Designing a minibinder against a HIRAN domain-containing protein

The binder covers a broad surface of its target, a HIRAN domain-containing protein: strands bearing both hydrophobic and charged side chains, a helix-and-loop region rich in aromatic and basic residues, and a greasy N-terminal segment. All structures and binding outcomes here are computer predictions, not measurements.

Target sequence: MGILSILFPNIFSSTKDNLDIKTEFKETIIFHDSFLLMGTNYHKKEAYRVADFLSGGEHYFGKDNKYLKSYILRTYKTVYKYNKLKTVDVILQREPLNKHDKNAIKVLVNNTFVGYIPAEIARKIAFMIQNKKYRYDAILTGRGGPYKTVDLDTEKIVEQDKELSYYLELTVWKIAQ

Starting binder, a helical protein of 79 residues: MYTEEDIKLILSWRGYPPALRRLPPEAQAIIQSSEEVNRLYAAYQKAYDGNDPDSYEISEELEKAYRKELFKVLGLPEN

In silico complex, binder last:
């Protein structure tokens, strides 16, 4: 039994008339975009705390340097400290008293700030956030942070750093009432 | 009315199950009855739950395959 059958009980209707697909939805997509969150690099402590939370506290997949060295030398790939940085548990929160932008929208994961929605996008959607006429779905993905590689001359693990960034794929729906 | 583009937009969530609940009931029934869609999602989930770089990399390929199969069973062109 697939996970989809658990989420969608076995209720069937004819699909012979596919031309009327739209008339069966109660919600309308009015915004969809994917973008980099702003300001994350000025809030690195919070960014790393979210990365640690999303990765379950397992740095480098819970592997020691012996494992990682063997893996890196075999594959020529790097291994990041934080992995599986993806979540749908995302809160958008307006910040109307923001001195720089009254349309500012904070993005929170596990009650922790991870960045702002870009100003040009925030201007389009701020009135929809914290508004019962609208609903949103978001997927947050993180990339970067500390990583390990191997110095080919010494065959020693070397830890380096890449800027930790968070991306948001956001869809906003207008609720038909 | 959802256009073909609206359905592709919904599916751009990489088959995230709550987004699939917004598809027309006929589309949801097609997805639920597809053995291959369900097999790929289960395999993706198993690989994603793995605890090593190889399992994680495999999970990303399975996610792509799952999305491709979703588009196929719904009669949508691939992106």
């Amino acid at each position: 039994m697939g996970i989809l059958s658990i989420l969608f009980p076995n209720i069937f209707s004819s699909t012979k008339d596919n031309l009327d697909i739209k008339t069966e939805f109660k919600e309308t997509i009015i915004f969809h975009d994917s973008f980099l969150l702003m300001g994350t690099n000025y809030h690195k402590k919070e960014a790393y705390r979210v990365a640690d939370f999303l990765s379950g506290g397992e740095h480098y997949f819970g592997k020691d340097n012996k494992y990682l060295k063997s893996y890196i030398l075999r594959t020529y790939k790097t291994v990041y400290k934080y992995n599986k940085l993806k979540t749908v548990d995302v809160i958008l929160q307006r910040e109307p008293l923001n001195k720089h932008d009254k349309n500012a929208i904070k993005v929170l994961v596990n009650n922790t700030f991870v960045g702002y929605i870009p100003a040009e996008i925030a201007r389009k959607i701020a009135f929809m956030i914290q508004n019962k006429k609208y609903r949103y779905d978001a997927i947050l993905t993180g990339r970067g942070g500390p990583y390990k590689t191997v110095d080919l001359d010494t065959e020693k693990i070397v830890e380096q750093d890449k800027e930790l960034s968070y991306y948001l794929e956001l869809t906003v729906w207008k609720i038909a009432q | 009315m959802y256009t073909e583009e609206d359905i592709k937009l919904i599916l751009s969530w990489r088959g995230y199950p709550p987004a699939l609940r917004r598809l027309p009931p006929e589309a949801q029934a097609i997805i639920q009855s597809s053995e291959e869609v369900n097999r790929l999602y289960a395999a993706y989930q198993k690989a994603y739950d793995g605890n090593d770089p190889d399992s994680y990399e495999i999970s990303e390929e399975l996610e792509k395959a799952y999305r491709k199969e979703l588009f196929k069973v719904l009669g949508l062109p691939e992106n």

Each candidate mutates the working design, the best binder so far.

Problem: What follows from p.Trp13His in helix 1, p.Arg21Leu in helix 2, p.Leu23Ile in a loop and p.Pro53Leu in helix 5?

Solution: The modelled interaction gets weaker, and the candidate is dropped. Binder Trp13 lies against target Asp137, Ile139, Glu169, Leu170 and Thr171, hydrogen bonding to the last, whereas the smaller histidine keeps only Glu169. That loss may outweigh the new leucines' added contacts with target Leu7 and Tyr67.

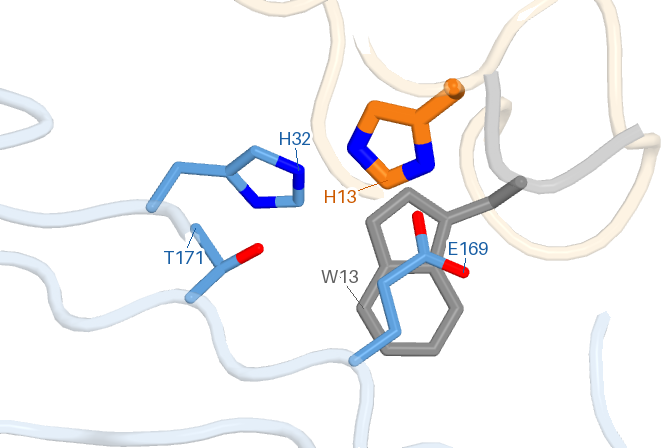
The p.Trp13His site, with the old binder laid onto the new pose, shows the old side chain in gray, the new in orange and target His32, Glu169 and Thr171 in blue. Here and below, any dashes link polar atoms that lie close in one sampled model; only those that persist from model to model count as bonds in the text.

Problem: How does p.Arg22Leu in helix 2 fare alongside p.Pro53Met and the loop mutations p.Tyr2Val and p.Asp52Tyr?

Solution: This candidate is less likely to bind, by the model, and is discarded. In the working design, Tyr2 and Arg22 both rest on target Trp173, and the arginine forms salt bridges with target Glu27 and Asp137. The mutant cannot be placed reliably, so its contacts offer no explanation.

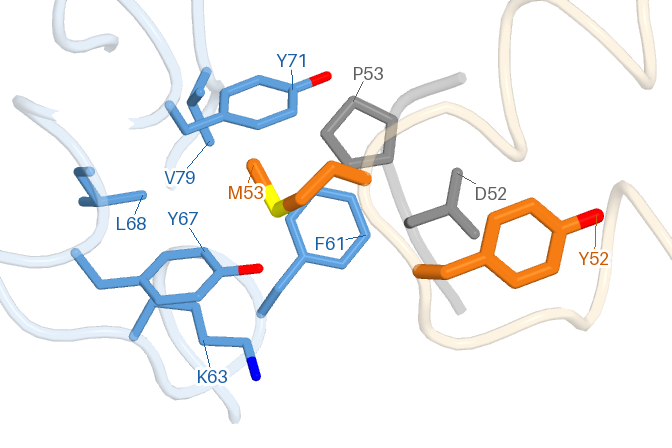
Mutations p.Pro53Met and p.Asp52Tyr appear with target Phe61, Tyr67 and Tyr71.

Problem: What do p.Asp6Ser in helix 1 and p.Asp49Gln in helix 4 do?

Solution: Predicted binding is about the same, so the working design stays. Serine, like aspartate, only grazes target Ile29. The glutamine meets target Leu4, and the shifted binder gains contact with target Phe8, without evident benefit.

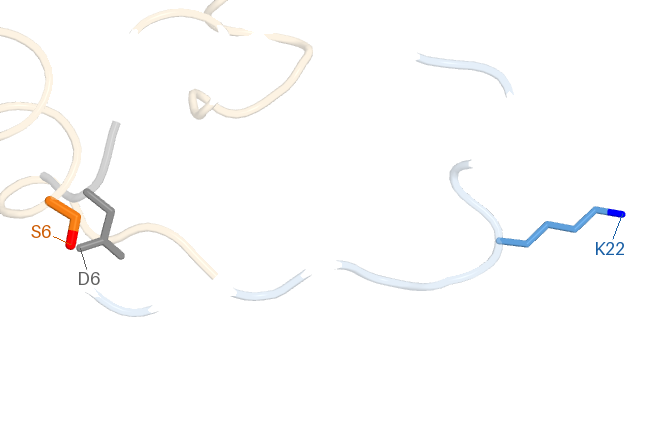
Mutation p.Asp6Ser is shown with target Lys22.

Problem: What about p.Leu23Ile with p.Asp54Glu in helix 5?

Solution: The modelled interaction hardly changes, and neither is kept. The longer glutamate preserves the salt bridge to target Arg74 and reaches target Tyr71, while binder position 23 loses only a faint contact with target Phe25.

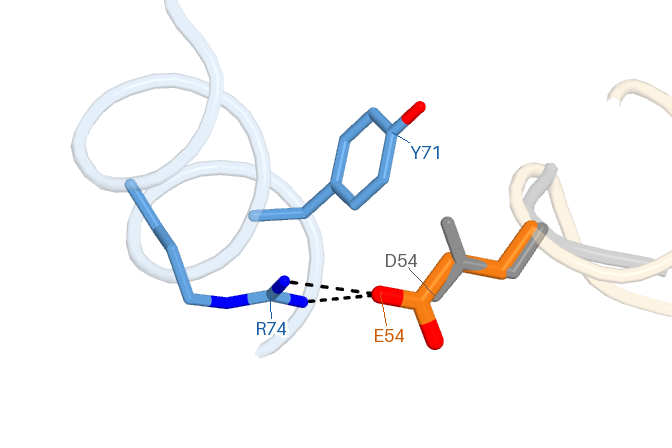
Mutation p.Asp54Glu appears with target Tyr71 and Arg74.

Problem: What happens with p.Arg22Glu and the loop mutation p.Asn51Ser?

Solution: The candidate is about as likely to bind, by the model, and is not adopted. Binder Glu22 pairs with target Arg135 but sits near the acidic target Glu27 and Asp137, suggesting that this mixed patch both attracts and repels either charge. Binder Ser51 keeps the backbone hydrogen bond to target Lys63 but loses the bonds to target Glu58 and Phe61.

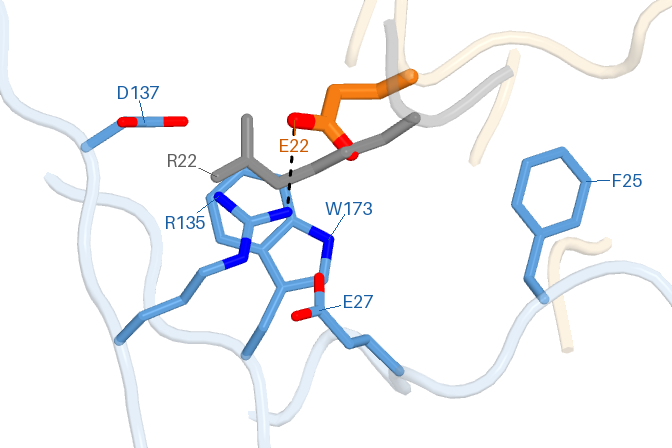
Mutation p.Arg22Glu is drawn among target Glu27, Arg135 and Asp137.

Problem: How do p.Tyr2Trp, p.Arg14Ser in helix 1, p.Asn38Val in helix 4 and p.Glu57Leu in helix 5 combine?

Solution: Predicted binding holds level, and the working design stands. Binder position 2 loses its hold on target Phe25 and Trp173, and position 57 trades a salt bridge with target Lys77 for packing. Removing the arginine's positive charge near target Lys86 may compensate. Binder position 38 has no stable partner either way.

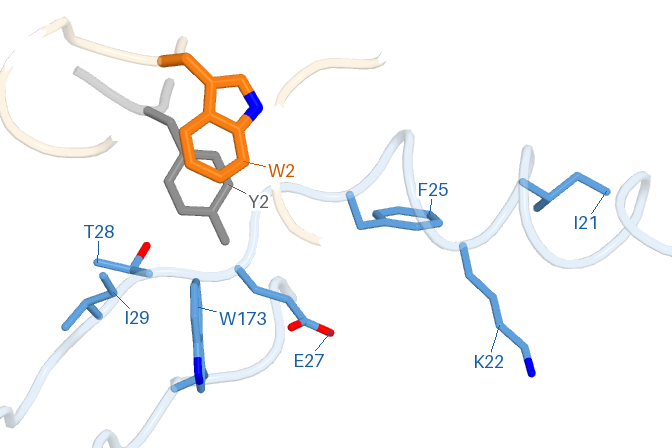
Mutation p.Tyr2Trp appears with target Phe25, Glu27 and Trp173.

Problem: What comes of N-terminal p.Met1Gly, p.Arg21Ala and p.Arg22His in helix 2, and p.Glu26Asp in helix 3?

Solution: The modelled interaction is much the same, so none carries forward. Binder His22 replaces salt bridges with hydrogen bonds to target Glu27, Arg135 and Asp137, perhaps an even exchange. The other new residues touch the target lightly at most.

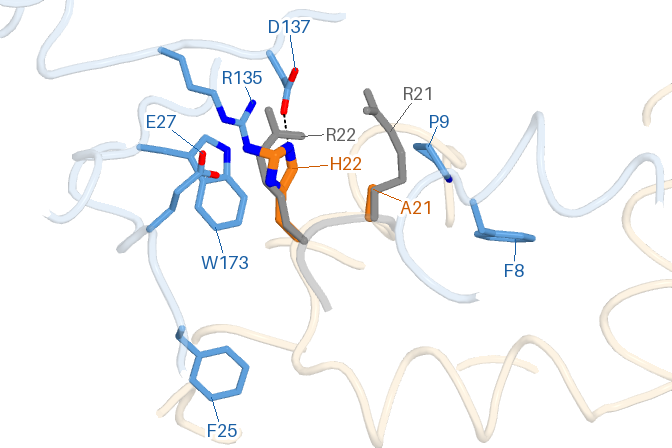
Mutations p.Arg22His and p.Arg21Ala are shown with target Pro9, Glu27, Arg135 and Asp137.

Problem: What is the effect of p.Asp6Glu and p.Leu9Val, both in helix 1?

Solution: The modelled interaction gets stronger, and this becomes the working design. One methylene longer than aspartate, binder Glu6 hydrogen bonds to the backbone of target Ile29 and lies against both it and target Trp173. Binder Val9 retains target Ile29 and His32 and adds Thr171, while binder Trp13 trades packing against that threonine for target Val88. The glutamate's reach plausibly helps, though neither mutation is tested alone.

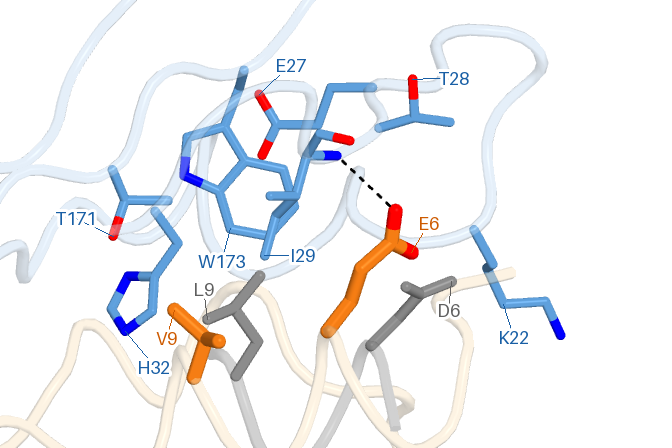
Mutations p.Leu9Val and p.Asp6Glu appear with target Ile29, His32, Thr171 and Trp173.

Problem: Further along helix 1, what do p.Trp13Tyr and p.Arg14Gly do?

Solution: The candidate is more likely to bind, by the model, and both are kept. Binder Tyr13 gives up target Val88 but covers Asp137, Ala138, Ile139 and Thr171, hydrogen bonding to Thr171 and the Asp137 backbone. The glycine sheds only marginal contacts. A ring tipped with a hydroxyl seems suited to these partly polar strands, although removing the arginine may also matter.

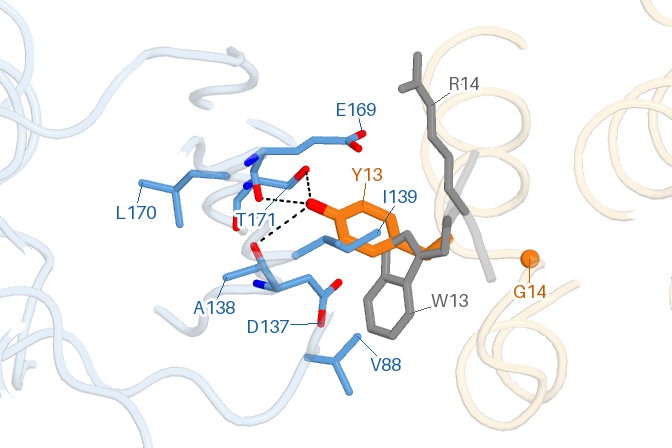
Mutations p.Trp13Tyr and p.Arg14Gly are drawn with target Asp137, Ile139 and Thr171.

Problem: How do the loop mutations p.Tyr16His and p.Gly50Asn fare with p.Tyr48Phe in helix 4 and p.Glu57Leu?

Solution: Predicted binding weakens, and all are dropped. Binder position 16 loses target Val88, position 50 its backbone hydrogen bond to target Lys84, and position 57 its salt bridge. Binder Phe48 keeps the tyrosine's contacts. Since p.Glu57Leu also occurs in a neutral candidate, the loop mutations are likelier causes.

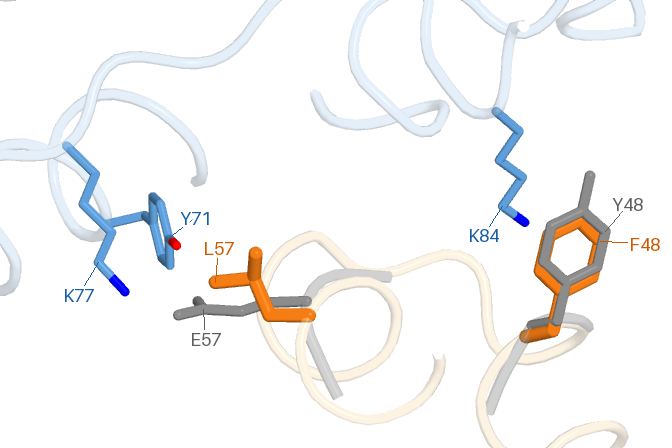
Mutations p.Tyr48Phe and p.Glu57Leu appear with target Tyr71, Lys77 and Lys84.

Problem: What follows from p.Pro18Glu and p.Ala19Phe in helix 2, with p.Asp54Glu and p.Tyr56His in helix 5?

Solution: By the model, binding becomes more likely, and all four enter the working design. Binder Phe19 reaches target Val88 and Asp137, where alanine makes no lasting contact, and binder Glu18 brushes the same valine. The helix 5 positions keep their partners, so the added phenyl ring is a plausible, unproven source of the gain.

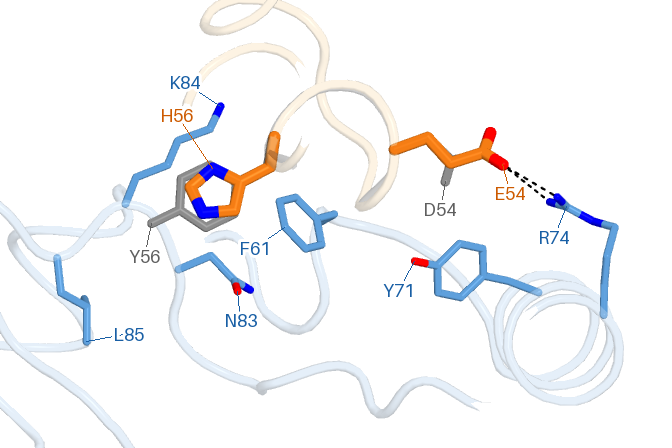
Mutations p.Tyr56His and p.Asp54Glu are shown with target Phe61, Tyr71, Arg74 and Lys84.

Problem: What happens with p.Arg22Asp and p.Asp52Met, plus p.Pro25Glu and p.Ala29Tyr in helix 3?

Solution: The modelled interaction gets far weaker, and the candidate is rejected. Binder position 22 swaps its salt bridge from target Asp137 to Arg135, and binder Met52 meets target Tyr67. Binder Tyr2 loses target Glu27, binder Glu6 loses target Trp173, and the new helix 3 residues find no stable partner. With glutamate tolerated earlier at position 22, charge reversal alone does not readily explain so large a drop.

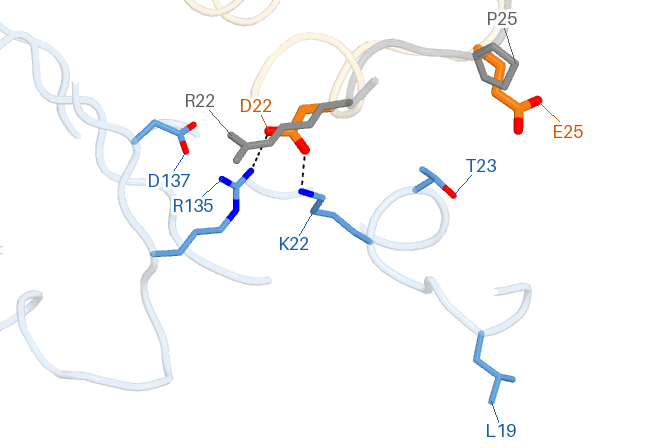
Mutations p.Arg22Asp and p.Pro25Glu appear with target Lys22, Arg135 and Asp137.

Problem: What about p.Gln32Phe in helix 3 with p.His56Val in helix 5?

Solution: Predicted binding is essentially unchanged, so neither is kept. Valine rests on target Phe61 and Lys84 as histidine and tyrosine do, suggesting that no ring is needed there. Binder position 32 loses only glancing contacts.

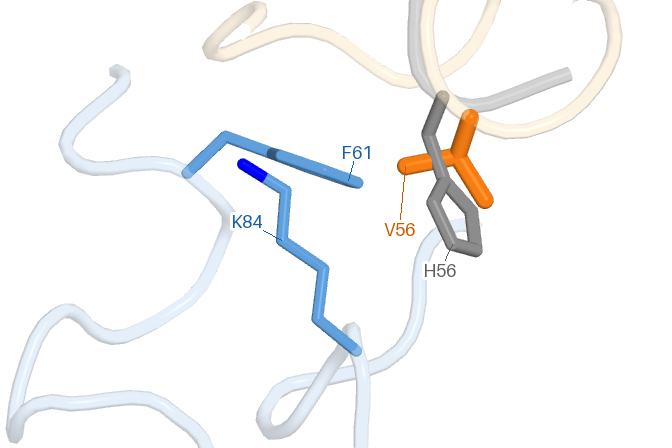
Mutation p.His56Val is drawn with target Phe61 and Lys84.

Problem: How do p.Glu6Ser in helix 1 and p.Tyr16Lys in the following loop fare?

Solution: The candidate is less likely to bind, by the model, and is set aside. The short serine loses the backbone hydrogen bond to target Ile29, and binder Tyr2 lets go of target Glu27 and Trp173. The lysine keeps target Val88 but loses Lys86. Either mutation could contribute.

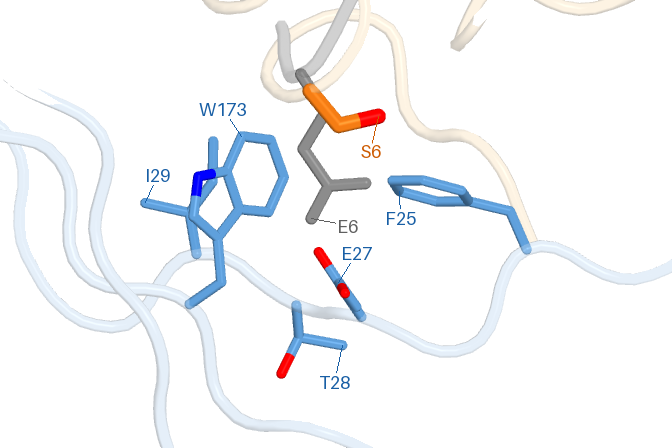
Mutation p.Glu6Ser appears with target Glu27, Ile29 and Trp173.

Problem: What do p.Tyr2Glu, p.Glu6Met, p.Arg21Leu and p.Pro53Met do together?

Solution: The modelled interaction weakens, and the working design stays. Binder positions 2 and 6 lose their hydrogen bonds and their contact with target Trp173, while position 21 leaves target Leu7. Binder Met53 touches more residues than proline, but binder Asn51 loses its bond to target Lys63. Extra packing apparently fails to replace these interactions.

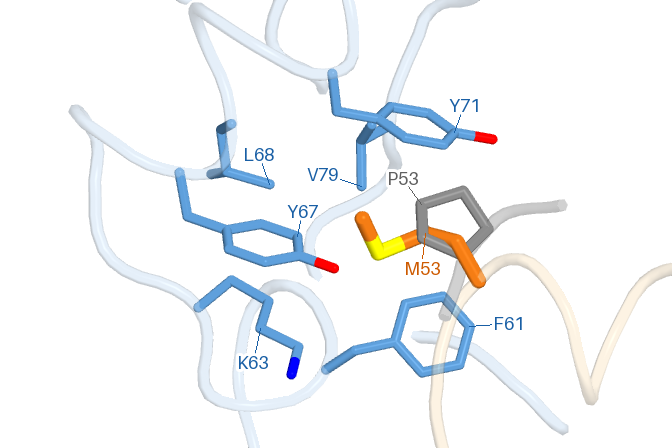
Mutation p.Pro53Met is shown with target Phe61, Lys63, Tyr67, Tyr71 and Val79.

The best design overall carries p.Asp6Glu, p.Leu9Val, p.Trp13Tyr, p.Arg14Gly, p.Pro18Glu, p.Ala19Phe, p.Asp54Glu and p.Tyr56His. By the model, it is far more likely to bind than the starting design.

Its sequence: MYTEEEIKVILSYGGYPEFLRRLPPEAQAIIQSSEEVNRLYAAYQKAYDGNDPESHEISEELEKAYRKELFKVLGLPEN

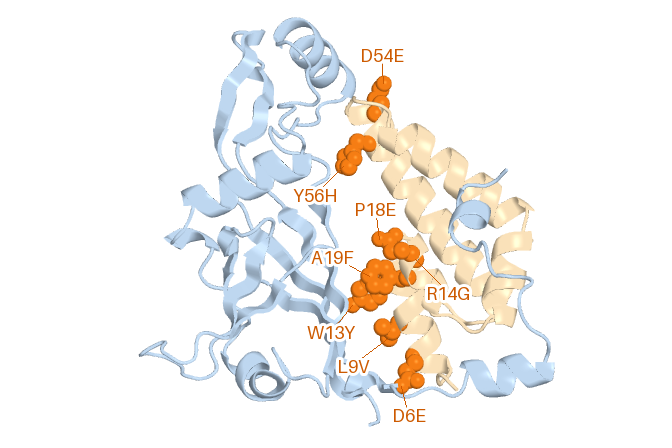
The whole complex shows the target in pale blue and the binder in pale orange, with side chains that differ from the start as orange spheres.

On the target's strands, the predictions favor side chains that combine packing with hydrogen bonds: binder Tyr2 at target Glu27 and Trp173, binder Glu6 at target Ile29, and binder Tyr13 at target Asp137 and Thr171. Hydrophobic support comes from binder Val9 against target Ile29 and His32, and from aromatic binder residues 16 and 19 against target Val88. Elsewhere, the favored design keeps binder Gly50 beside target Lys84, binder Pro53 against target Phe61, Tyr71 and Val79, and an acid at binder position 54 facing target Arg74. Binder position 56 accepts several side chains.

The predictions argue against histidine at binder position 13, replacing its Glu6 or Tyr16, and bulky hydrophobic residues at its positions 52 and 53. Because every candidate combines mutations, each of these preferences remains an inference.